User: The target is a spore coat protein from an unclassified Clostridium.

Target sequence: MSNEIAPQEAFGTHELISFKNVCLTKSVTMSPLISDQGLKAILEENINTEKRQITELKGLIEKAAACAASK

Starting binder: GPPPPPSPEERRRRREYRREAKRLIREIRRVADRLAKTGRYPRMLRQIRRILNRLERRAKRIDSAPELAIIVDILEDYLAMLKALQ

A model of the two together, with the target as the first chain:
């Protein structure tokens, strides 16, 4: 990711975080209801991936906010 | 002992959810291909394709309509997310 982010990229990133939080919440809520071990493993991998991606996206938002404030 | 055979209604729901999962996976891949052309989010798109492949394979083997419905729900969220990024 470059040190500079266009405004539409910051907006899309915020919306992406929102969607990923919904997906993450559903996966966490549904996981205990699943008996199929293959599906359970996929959900748990997805949970970990979504958490990591949310952290990365929040960093991009913070960088974009810092850049906008300096202009 | 062995589990009771699935009801006709359970079998019908399994078929419907598998069909819907297949449709959603195709649509998600199409949107992901369009997004890939922008050069944005290449790592995320690779990870989504990986999860889709795993879900696709698992959906063929799951014999539970409620669990297949969970797969459909996850896929609907991915599609909505990718469409919002276009």
């Amino acid at each position: 990711m470059s040190n500079e982010i266009a405004p539409q990229e910051a907006f899309g990133t915020h919306e992406l975080i929102s969607f990923k939080n919904v997906c993450l919440t559903k996966s966490v809520t549904m996981s205990p209801l699943i008996s199929d071990q293959g599906l359970k493993a996929i959900l748990e991998e997805n949970i970990n991936t979504e958490k990591r991606q949310i952290t990365e996206l929040k960093g991009l938002i913070e960088k974009a906010a810092a850049c906008a404030a300096s202009k | 002992g062995p589990p009771p055979p699935p009801s006709p209604e359970e079998r019908r729901r399994r078929r419907e959810y598998r069909r819907e999962a297949k449709r959603l996976i195709r649509e998600i891949r199409r949107v992901a291909d369009r997004l890939a052309k922008t050069g944005r989010y290449p790592r995320m798109l690779r990870q989504i394709r990986r999860i889709l492949n795993r879900l696709e394979r698992r959906a063929k083997r799951i014999d539970s309509a409620p669990e297949l419905a969970i797969i459909v729900d996850i896929l609907e969220d991915y599609l909505a997310m990718l469409k919002a990024l276009q």

Every structure and every effect on binding here is a computer prediction, not a measurement.

The first variant has tyrosine in place of Arg54, in the binder's second helix. The arginine lies against the target's Ile42 and forms a salt bridge with its Glu45. What happens?

Expert: Predicted affinity falls. Tyrosine still meets Ile42, but the salt bridge goes, as does a hydrogen bond from binder Gln47 to target Gln53. Either the lost contacts or the bulky ring could be responsible.

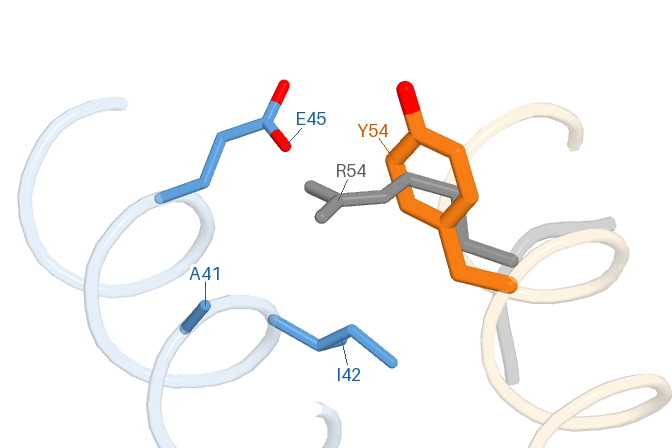
Tyrosine (orange) in place of binder Arg54 (gray), with target Ala41, Ile42 and Glu45 in blue. Here and below, any dashes link polar atoms that lie close in one sampled model; only those that persist from model to model count as bonds in the text.

User: What about glycine in place of that same Arg54?

Expert: Predicted binding is about the same, so the starting design stays. Glycine only grazes target Ile42 and loses the same salt bridge and hydrogen bond. This suggests that tyrosine's cost comes from accommodating its ring, and that the bridge is dispensable.

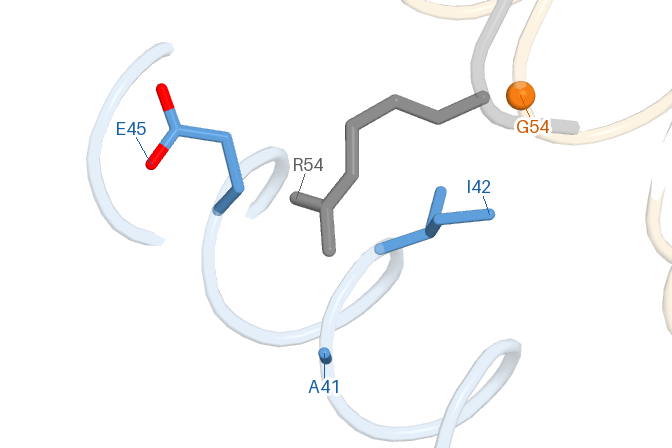
Glycine in place of Arg54, with target Ala41, Ile42 and Glu45.

User: Next come glutamate in place of Arg58 and glutamine in place of Met81. In the second helix, Arg58 pairs with target Asp36 and touches Gly38, Leu39 and Ile42. In the third, Met81 rests on target Leu16, Phe19 and Lys20.

Expert: Together they leave predicted affinity level, and neither is kept. Glu58 retains Ile42 but brings a negative charge near Asp36. Gln81 keeps methionine's partners and adds hydrogen bonds to target Lys20 and Glu50. A loss and a gain may cancel, though the pair cannot show that.

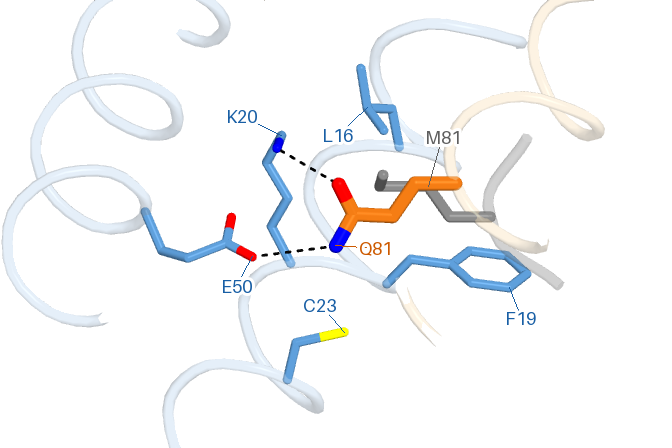
Glutamine in place of Met81, among target Leu16, Phe19, Lys20 and Glu50.

User: And glutamine in place of Arg58, with lysine in place of Ala84, a third-helix residue that touches target Phe19?

Expert: This variant is predicted to impair binding. Gln58 still meets target Gly38 and Ile42 but gives up Asp36 and Leu39, while Lys84 finds no lasting partner. Both positions lose contacts, so either could account for the decline.

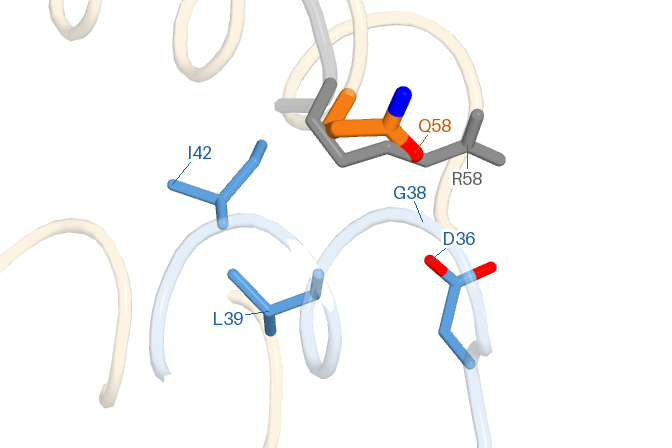
Glutamine in place of Arg58, with target Asp36, Gly38, Leu39 and Ile42.

User: Binder Arg40 sits in a loop and just brushes target Gln8 and Glu9. What does lysine in its place do?

Expert: Predicted binding holds steady. Lysine preserves the positive charge and only skims Glu9, as might be expected of a conservative change at the edge of the interface.

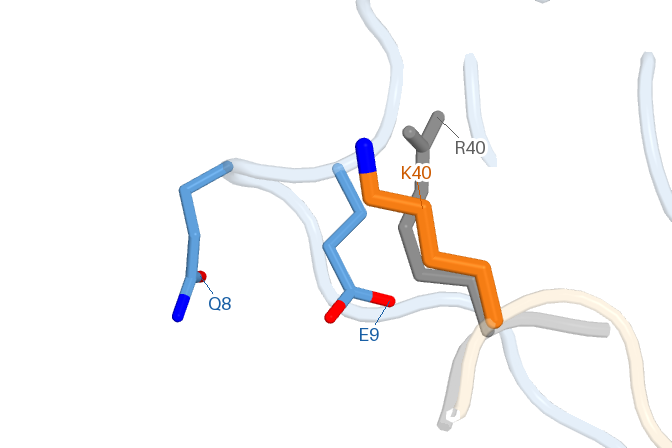
Lysine in place of Arg40, near target Gln8 and Glu9.

User: And tyrosine in place of Arg40?

Expert: Again predicted affinity hardly moves, and arginine stays. The ring settles against target Gln8, neighboring binder Tyr41 gains hydrogen bonds with target Glu9, and binder Arg43 reaches target Glu4. These added contacts near the start of the target chain appear to be worth little.

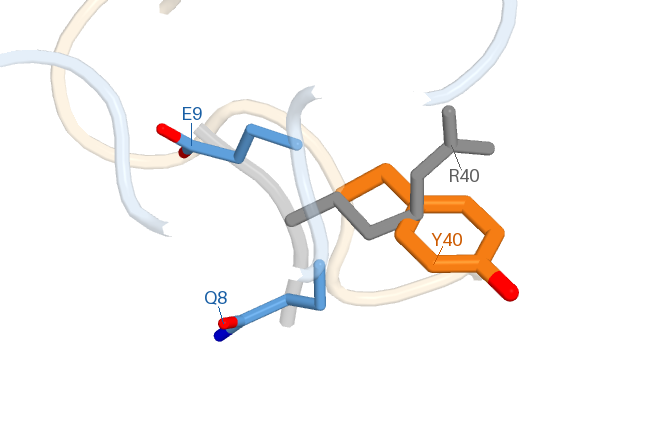
Tyrosine in place of Arg40, near target Gln8 and Glu9.

User: How about leucine in place of Ile51? From the second helix, the isoleucine makes only glancing contact with target Ile42, Glu45 and Asn46.

Expert: Predicted affinity rises, making this the best design so far, and Leu51 is carried forward. Leucine sits against Asn46. It has the same size as isoleucine but branches farther from the backbone, which may fit this surface better and generally suits a helix.

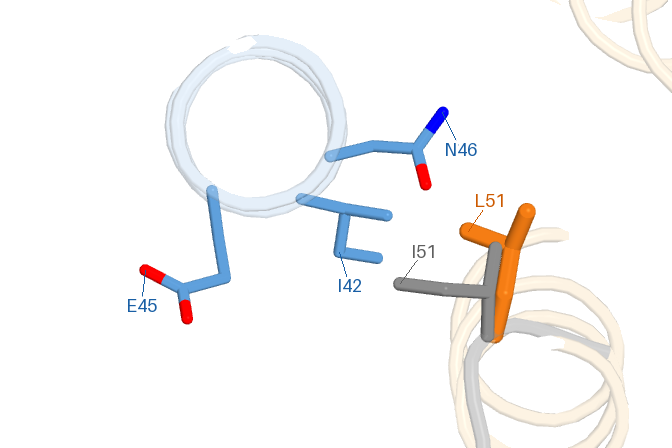
Leucine in place of Ile51, with target Ile42, Glu45 and Asn46.

User: On that design, take phenylalanine in place of Leu51 and tyrosine in place of Leu55, one turn along. The leucines touch target Asn46 and Ile42, respectively.

Expert: Predicted binding is essentially unchanged, so both leucines stay. Phe51 spreads over target Ile42, Glu45, Asn46 and Thr49, and Tyr55 meets Leu39 and Ile42 while hydrogen bonding to Asn46. However, the third helix loses contacts, including binder Ile74 with target Leu43 and binder Tyr78's hydrogen bond to target Glu50. The rings may help one helix at the other's expense.

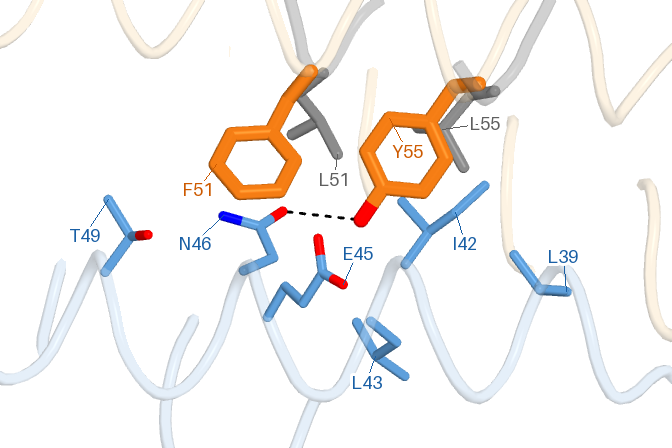
Phenylalanine in place of Leu51 and tyrosine in place of Leu55, with target Leu39, Ile42, Glu45, Asn46 and Thr49.

User: What about lysine in place of Glu67, in the third helix? The glutamate touches target Ile34 and hydrogen bonds to the Ser35 side chain and the backbone of Ser35 and Asp36, though it lies near Asp36's negative charge.

Expert: Predicted binding is much weaker. Lysine bonds to Ser35 and touches Asp36, but loses Ile34 and the backbone hydrogen bonds. A carboxylate can accept bonds from backbone NH groups and lysine cannot, which may matter more at this target loop than relieving the like charges.

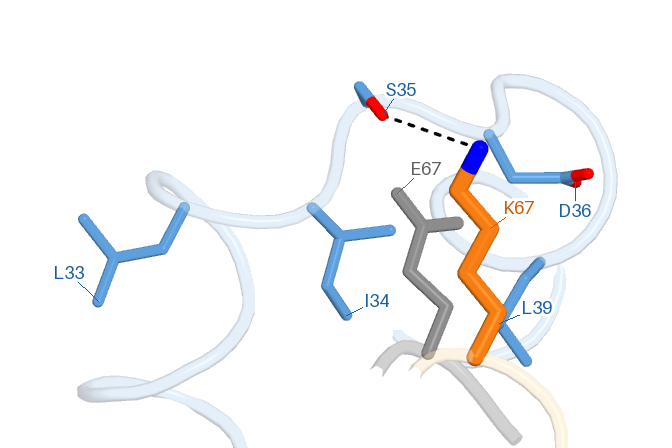
Lysine in place of Glu67, beside target Ile34, Ser35 and Asp36.

User: Suppose valine goes in place of Glu67, with tyrosine in place of Ala84, the residue on target Phe19.

Expert: Predicted affinity stays about level, and the pair is not kept. Val67 only grazes target Ser35, Asp36 and Leu39, while Tyr84 lies on target Glu15 and Phe19. Losing glutamate's hydrogen bonds is therefore not always costly overall. Tyrosine may compensate, or lysine may carry a penalty of its own.

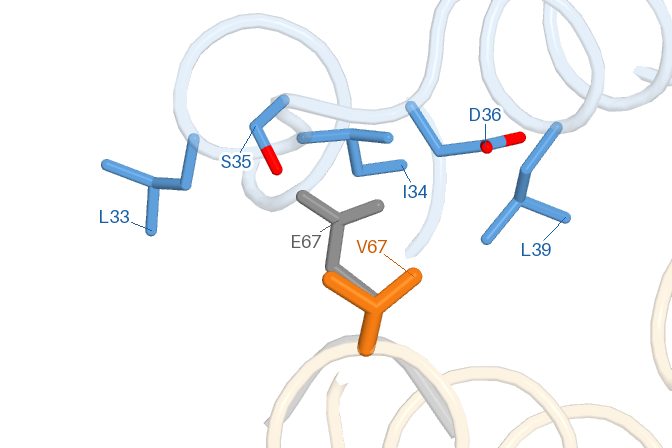
Valine in place of Glu67, with target Ile34, Ser35, Asp36 and Leu39.

User: In the second helix, Gln47 touches target Thr49 and, in the starting design, hydrogen bonds to target Gln53. What does tyrosine in its place do?

Expert: It makes little difference to predicted binding, and glutamine stays. Tyrosine keeps Thr49 and bonds to target Asn46, but binder Leu51 loses Asn46 and binder Met44 loses Gln53. It looks like an even trade.

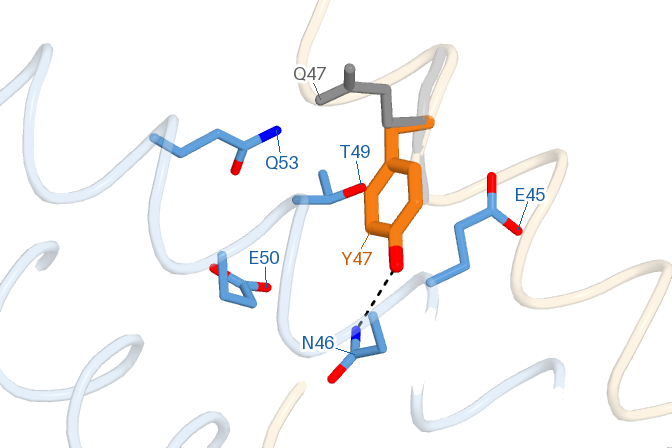
Tyrosine in place of Gln47, with target Asn46, Thr49 and Gln53.

User: And glutamate in place of Met81, which rests on target Leu16, Phe19 and Lys20?

Expert: Predicted affinity is similar, so methionine remains. Glutamate keeps those contacts and forms a salt bridge with Lys20, but also approaches target Glu50. Attraction and repulsion plausibly offset each other.

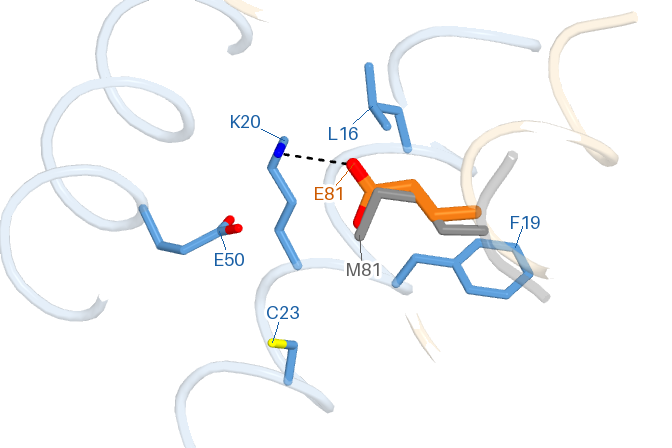
Glutamate in place of Met81, among target Leu16, Phe19, Lys20 and Glu50.

User: What about histidine in place of Leu51, against target Asn46?

Expert: That change is predicted to impair binding. Histidine touches target Ile42 as well as Asn46, so the contacts alone do not explain it. Since phenylalanine is tolerated here, at least alongside Tyr55, the cost may lie in burying a polar ring.

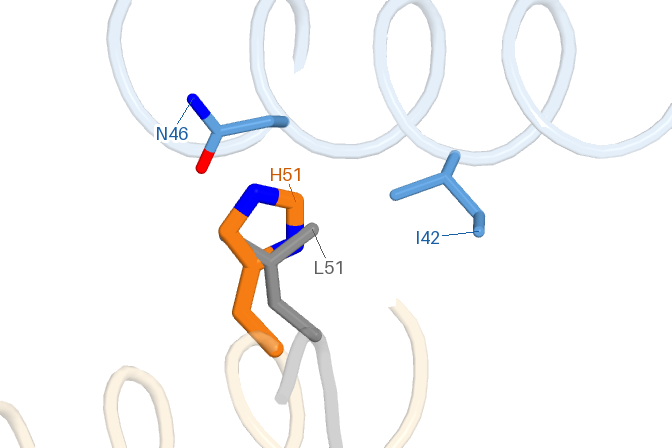
Histidine in place of Leu51, with target Ile42 and Asn46.

User: Next are valine in place of Leu55, which touches target Ile42, and isoleucine in place of Asp73, which forms a salt bridge from the third helix to target Lys26.

Expert: There is no clear shift in predicted binding, and neither is kept. The shorter valine scarcely reaches Ile42, and Ile73 exchanges the salt bridge for contact with target Met30. That new nonpolar contact may make up for the losses.

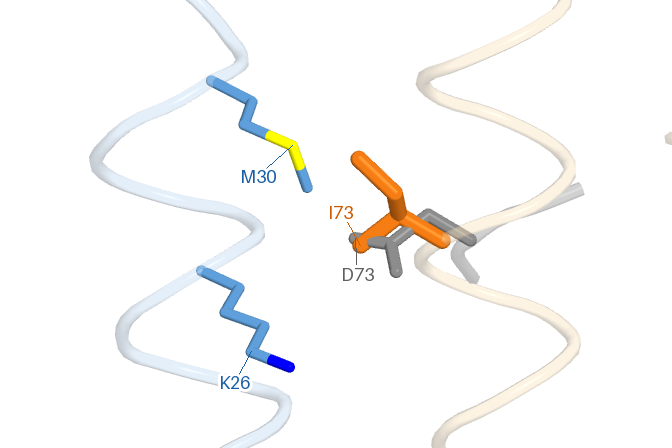
Isoleucine in place of Asp73, with target Lys26 and Met30.

User: What about serine in place of Asp73, with arginine in place of Leu85? That leucine, at the end of the third helix, touches target Leu16.

Expert: Predicted binding is stronger, and both changes join the best design so far. Ser73 holds target Lys26 through a hydrogen bond. Arg85 keeps Leu16, lies against target Gly12 and bonds to its backbone, and forms a salt bridge with target Glu15. Binder Tyr78 and Met81 also gain contact with target Cys23. Arginine's long stem and charged tip offer a plausible explanation, but neither change is tested alone.

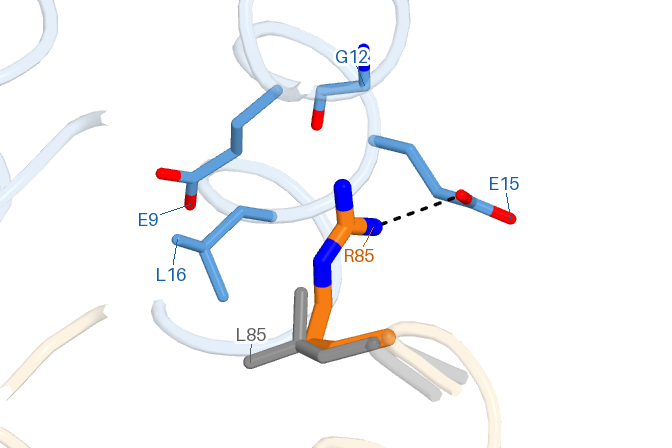
Arginine in place of Leu85, with target Gly12, Glu15 and Leu16.

User: In this design, Glu67 still touches target Ile34 and bonds to Ser35 and Asp36. How does lysine in its place fare now?

Expert: Predicted affinity again falls sharply. Lysine bonds to Ser35 and touches Asp36, but the backbone bonds vanish. Farther along the helix, binder Tyr78 and Met81 lose target Cys23, and binder Ala80 loses target Phe19. The repeat suggests that lysine is a poor match for this loop.

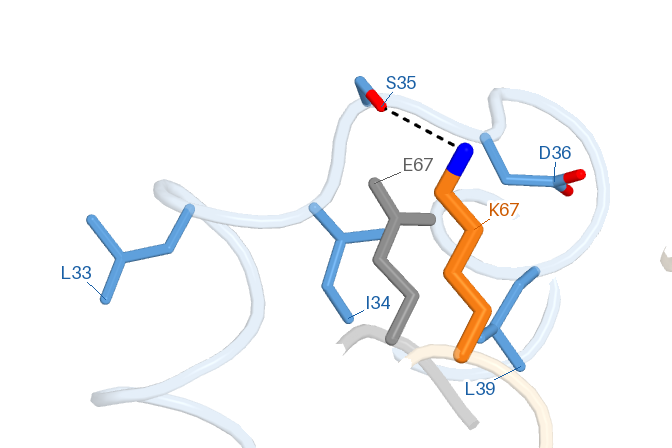
Lysine in place of Glu67, with target Ile34, Ser35, Asp36 and Leu39.

User: And phenylalanine in place of Tyr78? This third-helix tyrosine lies against target Cys23 and Glu50 and hydrogen bonds to target Asn46 and Glu50.

Expert: Removing the hydroxyl is predicted to impair binding greatly. Phenylalanine keeps only Cys23, and the binder shifts on the target, with its Leu51 leaving Asn46 and its Met44 and Ile48 moving onto target Phe19. The hydroxyl's hydrogen bonds probably help hold the whole binder in position.

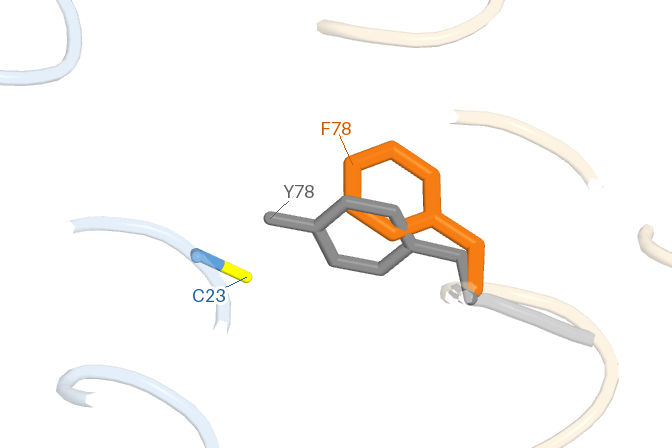
Phenylalanine in place of Tyr78, near target Cys23, with the old binder overlaid on the new pose.

User: What about tryptophan in place of neighboring Asp77, which forms a salt bridge with target Lys26?

Expert: Predicted binding is weaker. Tryptophan covers target Phe19, Val22 and Cys23, but Lys26 loses both the salt bridge and its hydrogen bond with binder Ser73. The added nonpolar contact apparently does not repay the loss of those polar partners.

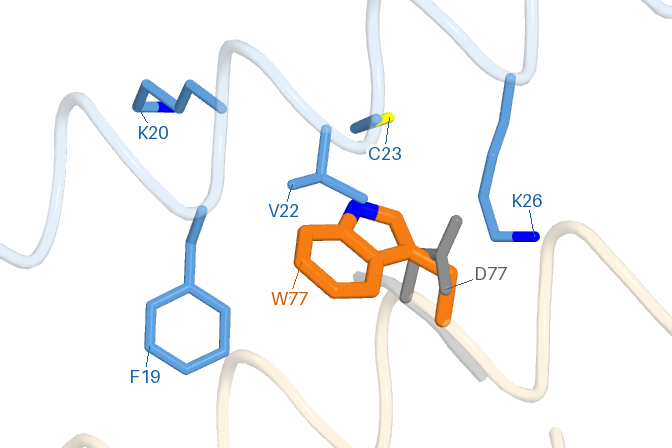
Tryptophan in place of Asp77, with target Phe19, Val22, Cys23 and Lys26.

User: Which design is best overall, and what does this target want from a binder?

Expert: The best has leucine in place of Ile51, serine in place of Asp73 and arginine in place of Leu85. Its predicted binding is much stronger than the starting design's, and its interface is modelled with confidence.

Final binder: GPPPPPSPEERRRRREYRREAKRLIREIRRVADRLAKTGRYPRMLRQIRRLLNRLERRAKRIDSAPELAIIVSILEDYLAMLKARQ

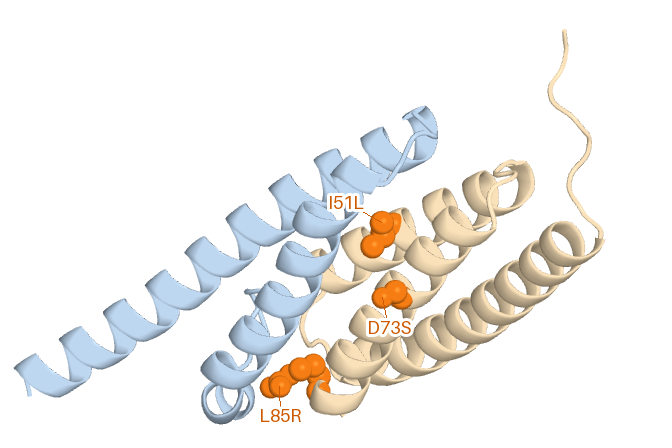
The final complex, with the target pale blue, the binder pale orange and the changed side chains as orange spheres.

The predictions favor a binder whose second and third helices cover the target's nonpolar side chains and add well-placed polar groups. Binder Met44 and Met81 lie around target Leu16 and Lys20, while binder Leu55, Ile71 and Ile74 meet target Ile42, Leu39 and Leu43.

The clearest preference is for tyrosine at binder position 78, bonding to target Asn46 and Glu50. Also favored are glutamate at 67 against the target's Ser35 and Asp36 backbone, leucine at 51 against target Asn46, and aspartate at 77 beside target Lys26. Arginine at 85, reaching target Glu15, is favored together with serine at 73. Positions 40, 47 and 81 tolerate the alternatives tried.

The predictions argue against lysine at 67, phenylalanine at 78, histidine at 51, tyrosine at 54, tryptophan at 77, and glutamine at 58 combined with lysine at 84. Larger rings often add contacts here, yet no variant that introduces one raises predicted affinity.